Interviewer: The target is the DUF4327 domain-containing protein from Halomicronema hongdechloris: MQDTMTNQQVAHPMMKFQRQVQSLVNSKVVKSHDPLWKIALLFGNDWAYWRRELEEFDFTTQDPIEELLAVESWEE

The starting antibody Fv, with heavy (HC) and light (LC) chains each numbered sequentially, is: VH: EVQLQQSGAELVKPGASVKLSCTASGFSITRAKFHWVKQRPEQGLEWIGRIQVSINITKYDPKFQGKATITADTSSNAAYLQLSSLTSEDTAVYFCAREKNGLGYWGQGTLVTVSS VL: DIVLTQSPASLAVSLGQRATISCRASESLYNGEDDWLHWYQQKPGQPPKLLIYRASNLASGIPTRFSGSGSRTDFTLTINPVEADDVATYYCQQQYDLPWAFGGGTKLEIK

Predicted starting complex, target first:
Amino acid sequence: MQDTMTNQQVAHPMMKFQRQVQSLVNSKVVKSHDPLWKIALLFGNDWAYWRRELEEFDFTTQDPIEELLAVESWEE
Amino acid sequence: EVQLQQSGAELVKPGASVKLSCTASGFSITRAKFHWVKQRPEQGLEWIGRIQVSINITKYDPKFQGKATITADTSSNAAYLQLSSLTSEDTAVYFCAREKNGLGYWGQGTLVTVSS
Amino acid sequence: DIVLTQSPASLAVSLGQRATISCRASESLYNGEDDWLHWYQQKPGQPPKLLIYRASNLASGIPTRFSGSGSRTDFTLTINPVEADDVATYYCQQQYDLPWAFGGGTKLEIK
């Protein structure tokens, strides 16, 4: 959601995931060219949920992390 | 029903360029991944590259860097393959395919013939 | 780059018999969750058709007489029993590391 109006917008769950993954890259825990499956253990029990969400958006665990990080909008 | 309809056969001269199209029906390409695959006569399948449409990011086999350009246009619901500086080695059938658990949906192929 | 080697290059099998096609990868295709190896069938004048994805999952609409097995570097496509409609060339494909790659193909004929 654009911040052109005001106030508290409920962020799409994938935005939260995306920010968490960006933090892992910034901290050099993983590299942006690594495939998504490399973060699986870092999410523990939550990975099954995020894997399913990734598939809903036509990502696979073989896709590079940088492709997830490049998404600008999760609506629709 | 999901369908990928490719553009018609091309007969072109060496040094020219061509742009092949792959139009989707039965789904929107906005989040799709499309691949292009080359098959020369009597030879196997060669992966050219793919585009992740939602983020407009492409990946290529290094052998096709500079030869192939993959694009997509969500308004026409189509993906494209442009081949430049054509030589006889580019004579082949070119397939588009949509990735969904492997390459699950394929176009019918487009024959490109490069002759002098 | 990952090289996929299929064997045999061709085989002839009697109707009703079992056909086995091998695909060997130069590196493991296992990512900790799945083996990223797919199988396709191609008949002359037609596009390839997906049979098996991620080593052992049967694609939608594909008969159960097709099955995939193996892991890491060694994979097998099994057709049992072979029917006349199975005359085709079969390709494996890896989706583990760029560039994605196909095997050289295996031609199946009826003896």

Designer: All the structures and binding outcomes here are computational estimates, and none has been measured.

Interviewer: Suppose A to N at HC position 32 is present. Does the antibody become a poorer binder?

Designer: No, it is predicted to be about as good as before. This CDR-H1 alanine only grazes target D58, and asparagine finds no lasting partner. HC R98 loses its salt bridge to target D58 at no apparent cost. The start remains the running best.

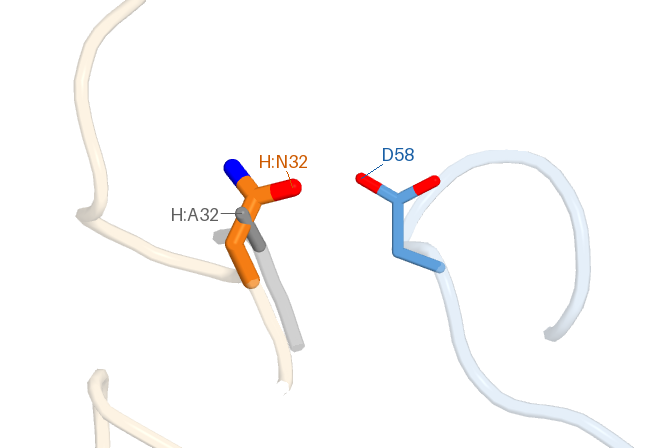
A to N at HC position 32 near target D58, with the old side chain gray, the new one orange and the target blue. Each close-up shows one of several predicted models, with close polar atoms joined by dashes; some don't hold up in repeat predictions, and the text doesn't count them.

Interviewer: Would you expect R to G at HC position 98 to help engage the target?

Designer: No, predicted engagement seems unaffected. Glycine gives up this CDR-H3 arginine's salt bridge to target D58, and HC K100 loses its own. HC R31 pairs with that aspartate instead, which may compensate. The replacement is not kept.

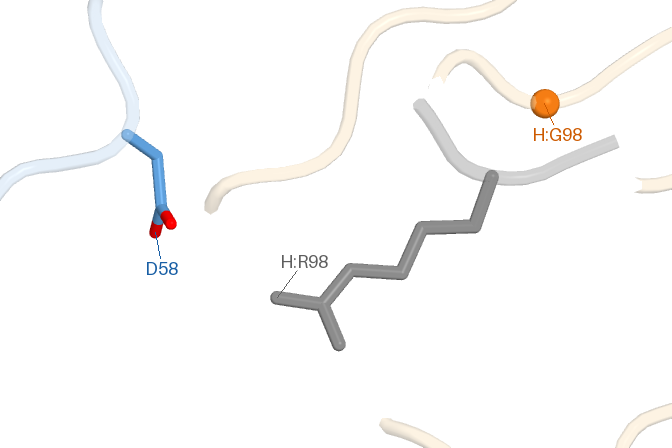
R to G at HC position 98, beside target D58.

Interviewer: Say what N to M at LC position 31, with Q to L at LC position 95, does to the interaction.

Designer: It loosens the modelled interaction greatly. The CDR-L1 asparagine hydrogen-bonds to target T61 and Q62, whereas methionine only rests against target P35, W37 and Q62. In CDR-L3, leucine keeps the backbone hydrogen bond to target Q62. The lost polar bonds are the likelier cause, though neither replacement appears alone.

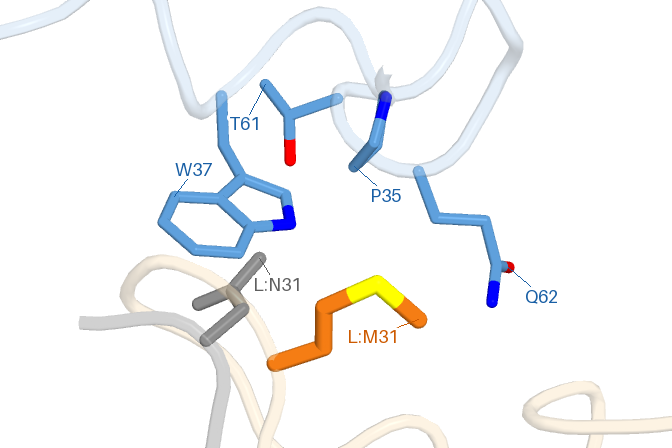
N to M at LC position 31, among target P35, W37, T61 and Q62.

Interviewer: Up, down, or flat: binding after L to M at LC position 98?

Designer: Up, by prediction, and this mutant becomes the running best. The CDR-L3 leucine has no steady contact, while methionine lies against target P64. Its longer, flexible side chain probably reaches a nonpolar surface that branched leucine misses. LC Y96 also settles against target W37.

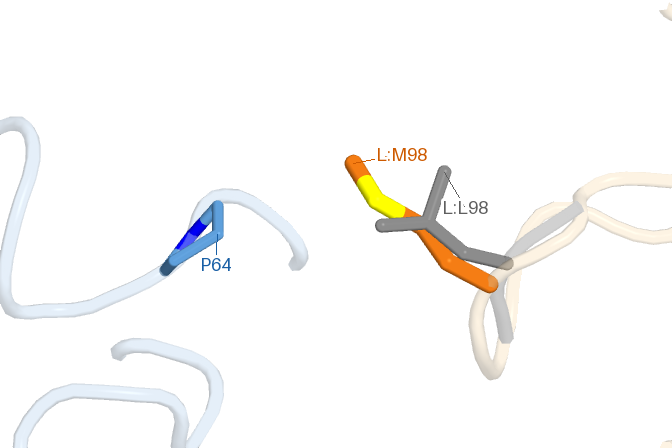
L to M at LC position 98, beside target P64.

Interviewer: Predict the outcome of Y to T at LC position 96 on complex formation.

Designer: Complex formation is predicted to be disfavoured. The backbone hydrogen bond to target Q62 survives, but the packing against target W37 goes, as does the bond from LC N31 to target T61. Threonine is probably too small to cover the tryptophan as an aromatic ring does.

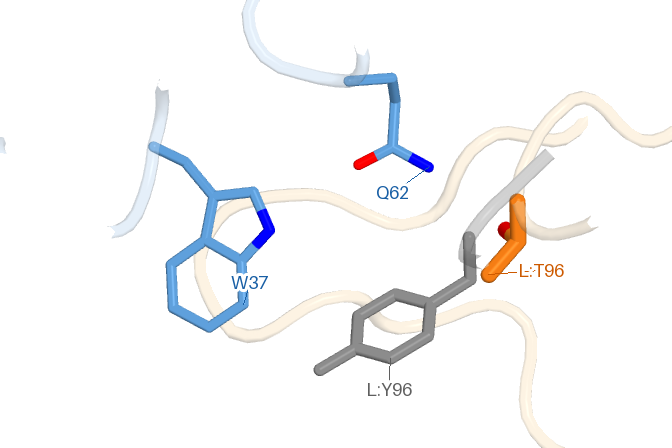
Y to T at LC position 96, with target W37 and Q62.

Interviewer: Is the mutant with R to G at HC position 31 and D to G at LC position 34 a poorer binder than the running best?

Designer: Yes, it is computed to be poorer. The CDR-H1 arginine lies across target F57 and D58, which glycine hardly reaches. LC position 34 has no stable contact before or after, so I suspect the missing arginine, although glycines could also make either loop floppier.

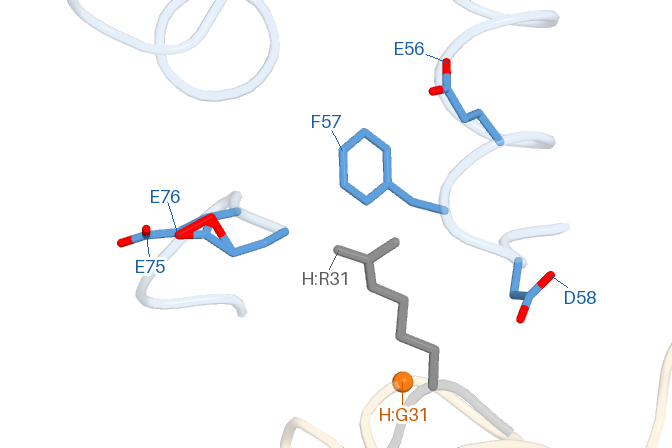
R to G at HC position 31, near target F57, D58 and E75.

Interviewer: Suppose we have R to V at HC position 31 and D to M at LC position 34. Does binding become poorer?

Designer: Yes, far poorer in the prediction. Valine still meets target F57 but leaves D58, and methionine gains contact with target R51. HC K59 loses its salt bridge to target E66, and LC N31 its bond to target T61. Nonpolar contact seems a poor substitute for these polar links.

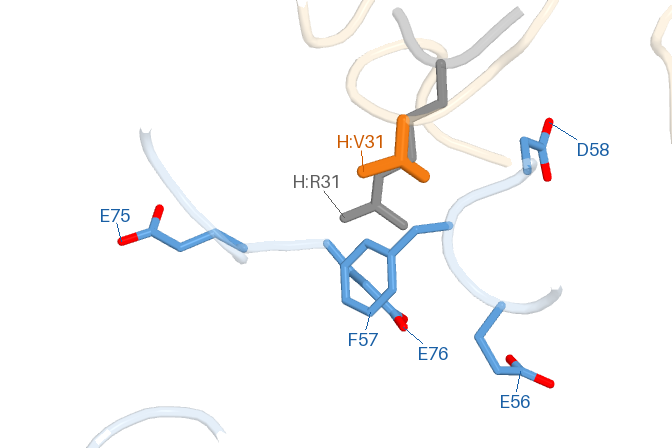
R to V at HC position 31, near target F57, D58 and E75.

Interviewer: Would you expect R to L at HC position 50, with N to H at LC position 31, to help engagement?

Designer: No, it is expected to hinder engagement severely. Leucine cannot form the CDR-H2 arginine's salt bridges to target D63 and E67. Histidine hydrogen-bonds to target W37 in place of T61 and Q62, and the antibody shifts on the target. Either replacement could be removing an anchor.

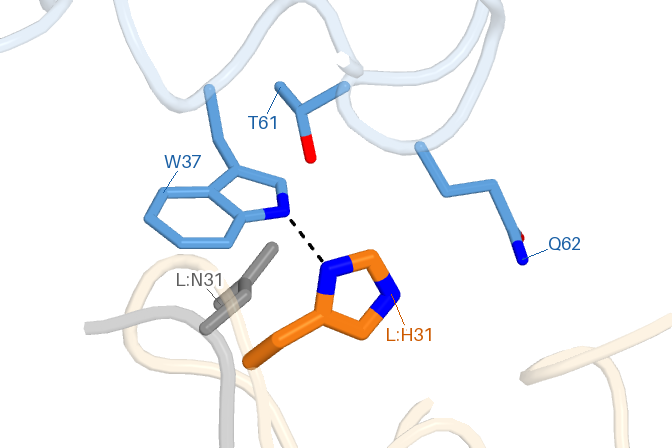
N to H at LC position 31, with target W37, T61 and Q62.

Interviewer: Say what R to G at HC position 31 does together with N to Q at LC position 31.

Designer: The pair loosens the predicted interaction greatly. Glycine again only brushes target F57 and D58. Glutamine keeps a hydrogen bond to target Q62 but misses T61. This fares worse than the earlier mutant with the same glycine, which suggests that the amide's reach matters.

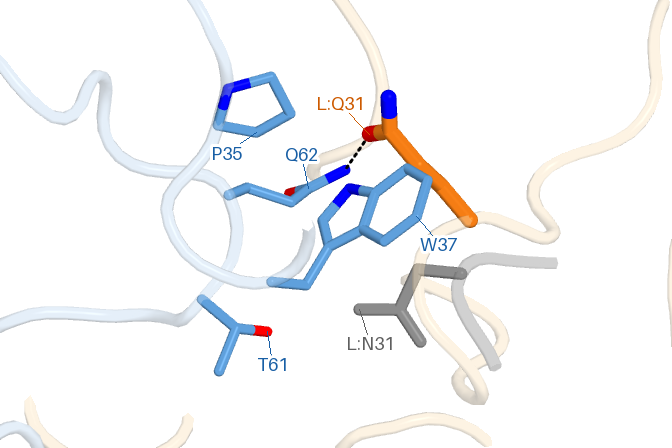
N to Q at LC position 31, among target P35, W37, T61 and Q62.

Interviewer: Up, down, or flat: binding after I to T at HC position 55 and K to Y at HC position 59?

Designer: Up in the model, and both CDR-H2 replacements join the running best. Threonine keeps isoleucine's contact with target A70 and V71, though not E67. Tyrosine trades lysine's salt bridge with target E66 for hydrogen bonds to target H33 and E66, and presses against H33 and P64 there. That broader fit plausibly drives the gain, but threonine may contribute.

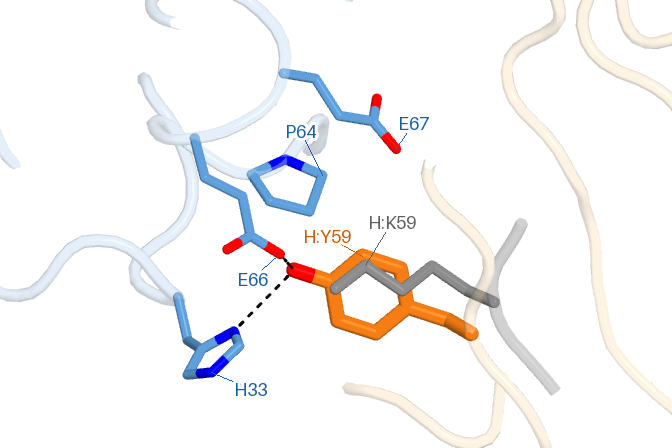
K to Y at HC position 59, with target H33, P64, E66 and E67.

Interviewer: Predict how I to A at HC position 57 and Y to F at LC position 96 affect complex formation.

Designer: It is predicted to be disfavoured. Alanine still touches target E67 but falls short of E66, and HC Y59 loses hold of target H33. Phenylalanine preserves tyrosine's contacts with target W37 and Q62, so the contacts point toward alanine, without clearing phenylalanine.

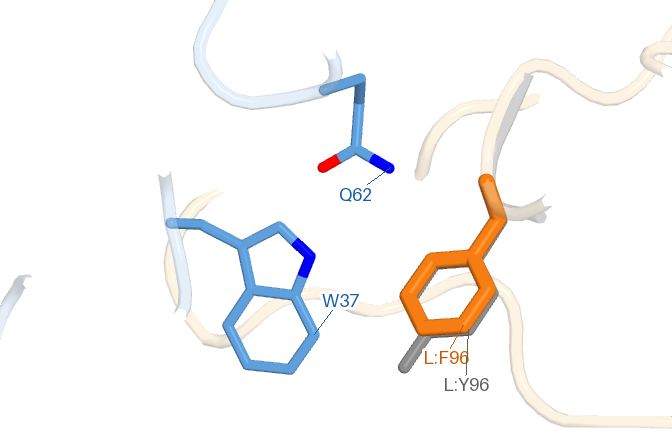
Y to F at LC position 96, with target W37 and Q62.

Interviewer: Is the mutant with Q to H at HC position 52 and S to Q at HC position 54 a poorer binder than the running best?

Designer: No, it is predicted to bind better, and both replacements carry forward. Histidine keeps the contact with target E67 and adds F59. Glutamine reaches target V71, where serine has no regular partner. Together they appear to spread CDR-H2 over more nonpolar surface.

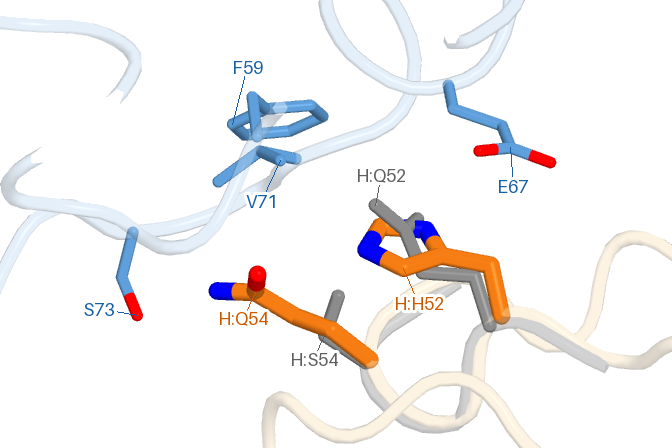
Q to H at HC position 52 and S to Q at HC position 54, with target F59, E67, V71 and S73.

Interviewer: Suppose R to L at HC position 31 and R to G at HC position 50 are present. Is the binder poorer?

Designer: Yes, much poorer by computation. Leucine merely skims target F57 and D58, losing arginine's salt bridge to the latter and its bond to the backbone of target E75. Glycine abandons the salt bridges to target D63 and E67. This acidic surface probably needs the positive charge.

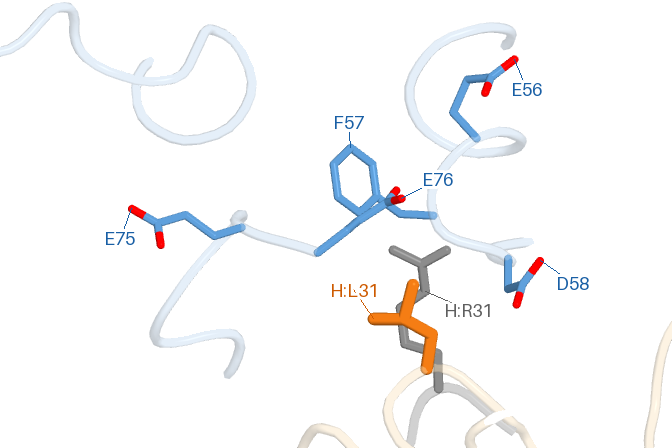
R to L at HC position 31, near target F57, D58 and E75.

Interviewer: Would you expect H to R at HC position 52, with E to V at HC position 99, to help?

Designer: No, it is expected to hinder engagement. Arginine adds salt bridges to target D63 and E67, and valine removes a CDR-H3 negative charge near that aspartate. Both look helpful, so these contacts don't explain the result. HC R31 does lose its grip on target D58, which may offset them.

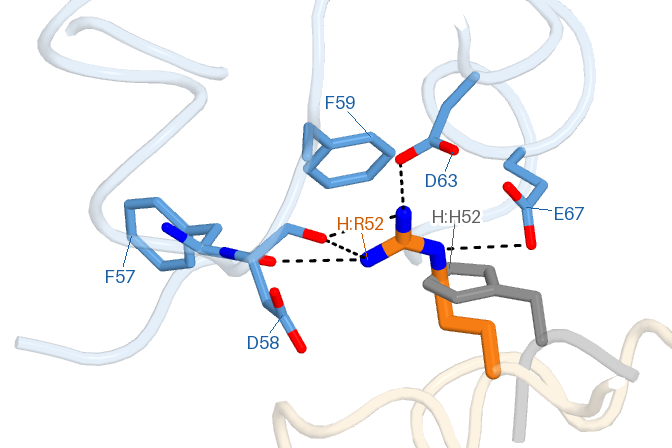
H to R at HC position 52, among target F57, D58, F59, D63 and E67.

Interviewer: Say what E to L at LC position 33 and W to S at LC position 100 do to the interaction.

Designer: Nothing notable; the modelled interaction holds, and the running best is unchanged. Leucine leans on target R51, giving up glutamate's salt bridge there and its hydrogen bond to target W47. Serine loses only a faint touch on target Q62, to which LC W36 now hydrogen-bonds. The lost links seem replaceable.

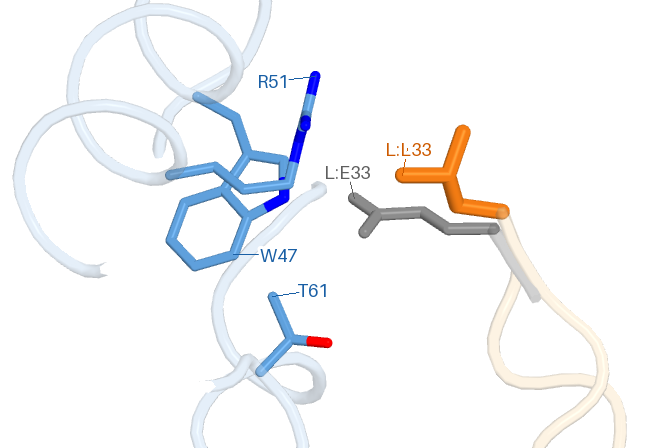
E to L at LC position 33, with target W47, R51 and T61.

Interviewer: Up, down, or flat: binding after T to I at HC position 55 and Y to K at HC position 59?

Designer: Down, the prediction says, on restoring these starting residues. Isoleucine meets target E67, A70 and V71 just as threonine does. Lysine regains its salt bridge to target E66 but leaves H33 and P64, and LC M98 also slips off that proline. Tyrosine again looks the more influential, though the replacements remain paired.

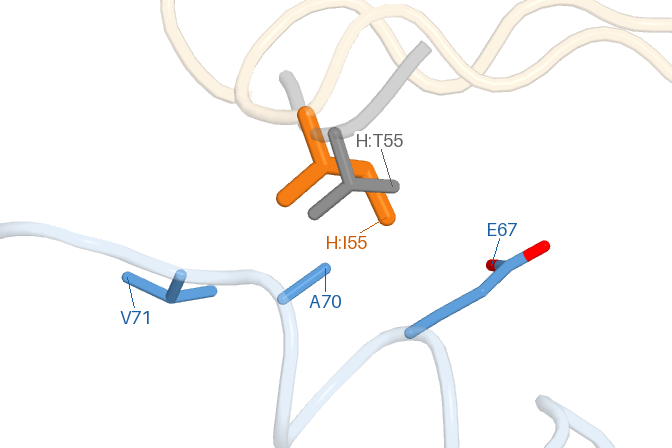
T to I at HC position 55, with target E67, A70 and V71.

Interviewer: Predict the effect of Y to N at HC position 59 and N to I at LC position 31 on complex formation.

Designer: It is predicted to be disfavoured. The short asparagine scarcely reaches target P64, E66 and E67. Isoleucine stays against target W37, but its side chain cannot hydrogen-bond to T61 or Q62. Both losses plausibly matter.

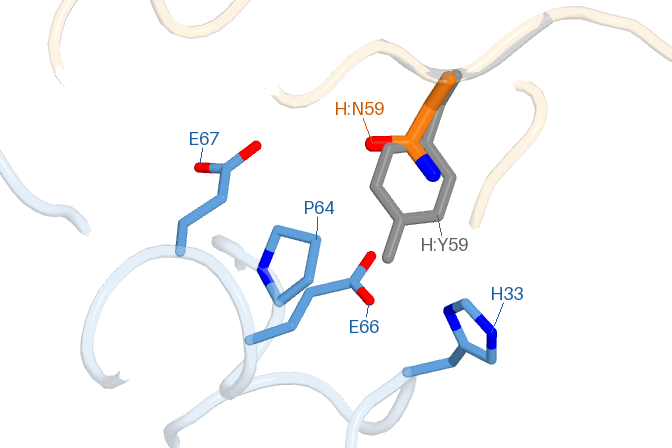
Y to N at HC position 59, with target H33, P64, E66 and E67.

Interviewer: Is the mutant with H to N at HC position 52 and I to Y at HC position 57 a poorer binder than the running best?

Designer: Yes, it is modelled as poorer. Asparagine hydrogen-bonds to target E67 but loses histidine's contact with target F59. Tyrosine adds target A70 to isoleucine's contacts, yet HC T55 leaves target V71 and HC Y59 loses its bond to target H33. The larger ring may unsettle its neighbours.

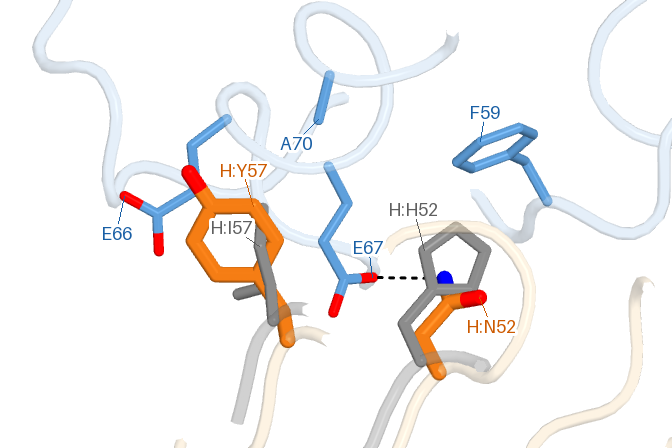
I to Y at HC position 57 and H to N at HC position 52, with target F59, E66, E67 and A70.

Interviewer: Which design is the best overall?

Designer: The one carrying LC M98 with HC H52, Q54, T55 and Y59. It is predicted to bind far better than the start, with a confidently modelled interface: VH: EVQLQQSGAELVKPGASVKLSCTASGFSITRAKFHWVKQRPEQGLEWIGRIHVQTNITYYDPKFQGKATITADTSSNAAYLQLSSLTSEDTAVYFCAREKNGLGYWGQGTLVTVSS VL: DIVLTQSPASLAVSLGQRATISCRASESLYNGEDDWLHWYQQKPGQPPKLLIYRASNLASGIPTRFSGSGSRTDFTLTINPVEADDVATYYCQQQYDMPWAFGGGTKLEIK

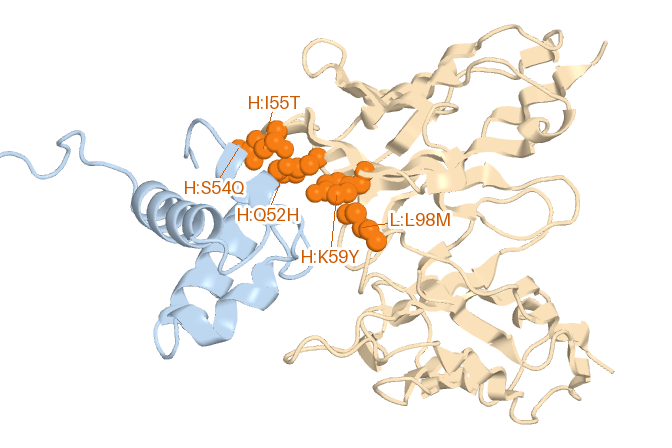
The whole final complex, with the target pale blue, the binder pale orange and side chains that differ from the start as orange spheres.

Interviewer: What does this target want from a binder?

Designer: The predictions favour well-placed positive charges against its acidic face: HC R31 at target D58, HC K33 at target D63, and HC R50 at target D63 and E67. They also favour a short amide at LC position 31, bonding to target T61 and Q62, and an aromatic ring at LC position 96 against target W37.

Around those anchors, they favour broader packing: flexible LC M98 and aromatic HC Y59 on target P64, the ring of HC H52 on target F59, HC Q54 and T55 on target V71, and HC I57 along target E66 and E67.

They argue against small or nonpolar substitutes for HC R31 and R50, bulkier or nonpolar ones for LC N31, and shrinking the contacting tyrosines. Much of this rests on paired replacements, so individual roles are inferred. Finally, avoid judging by salt bridges alone: those of HC R98 and LC E33 appear dispensable, and adding new ones does not guarantee better predicted binding.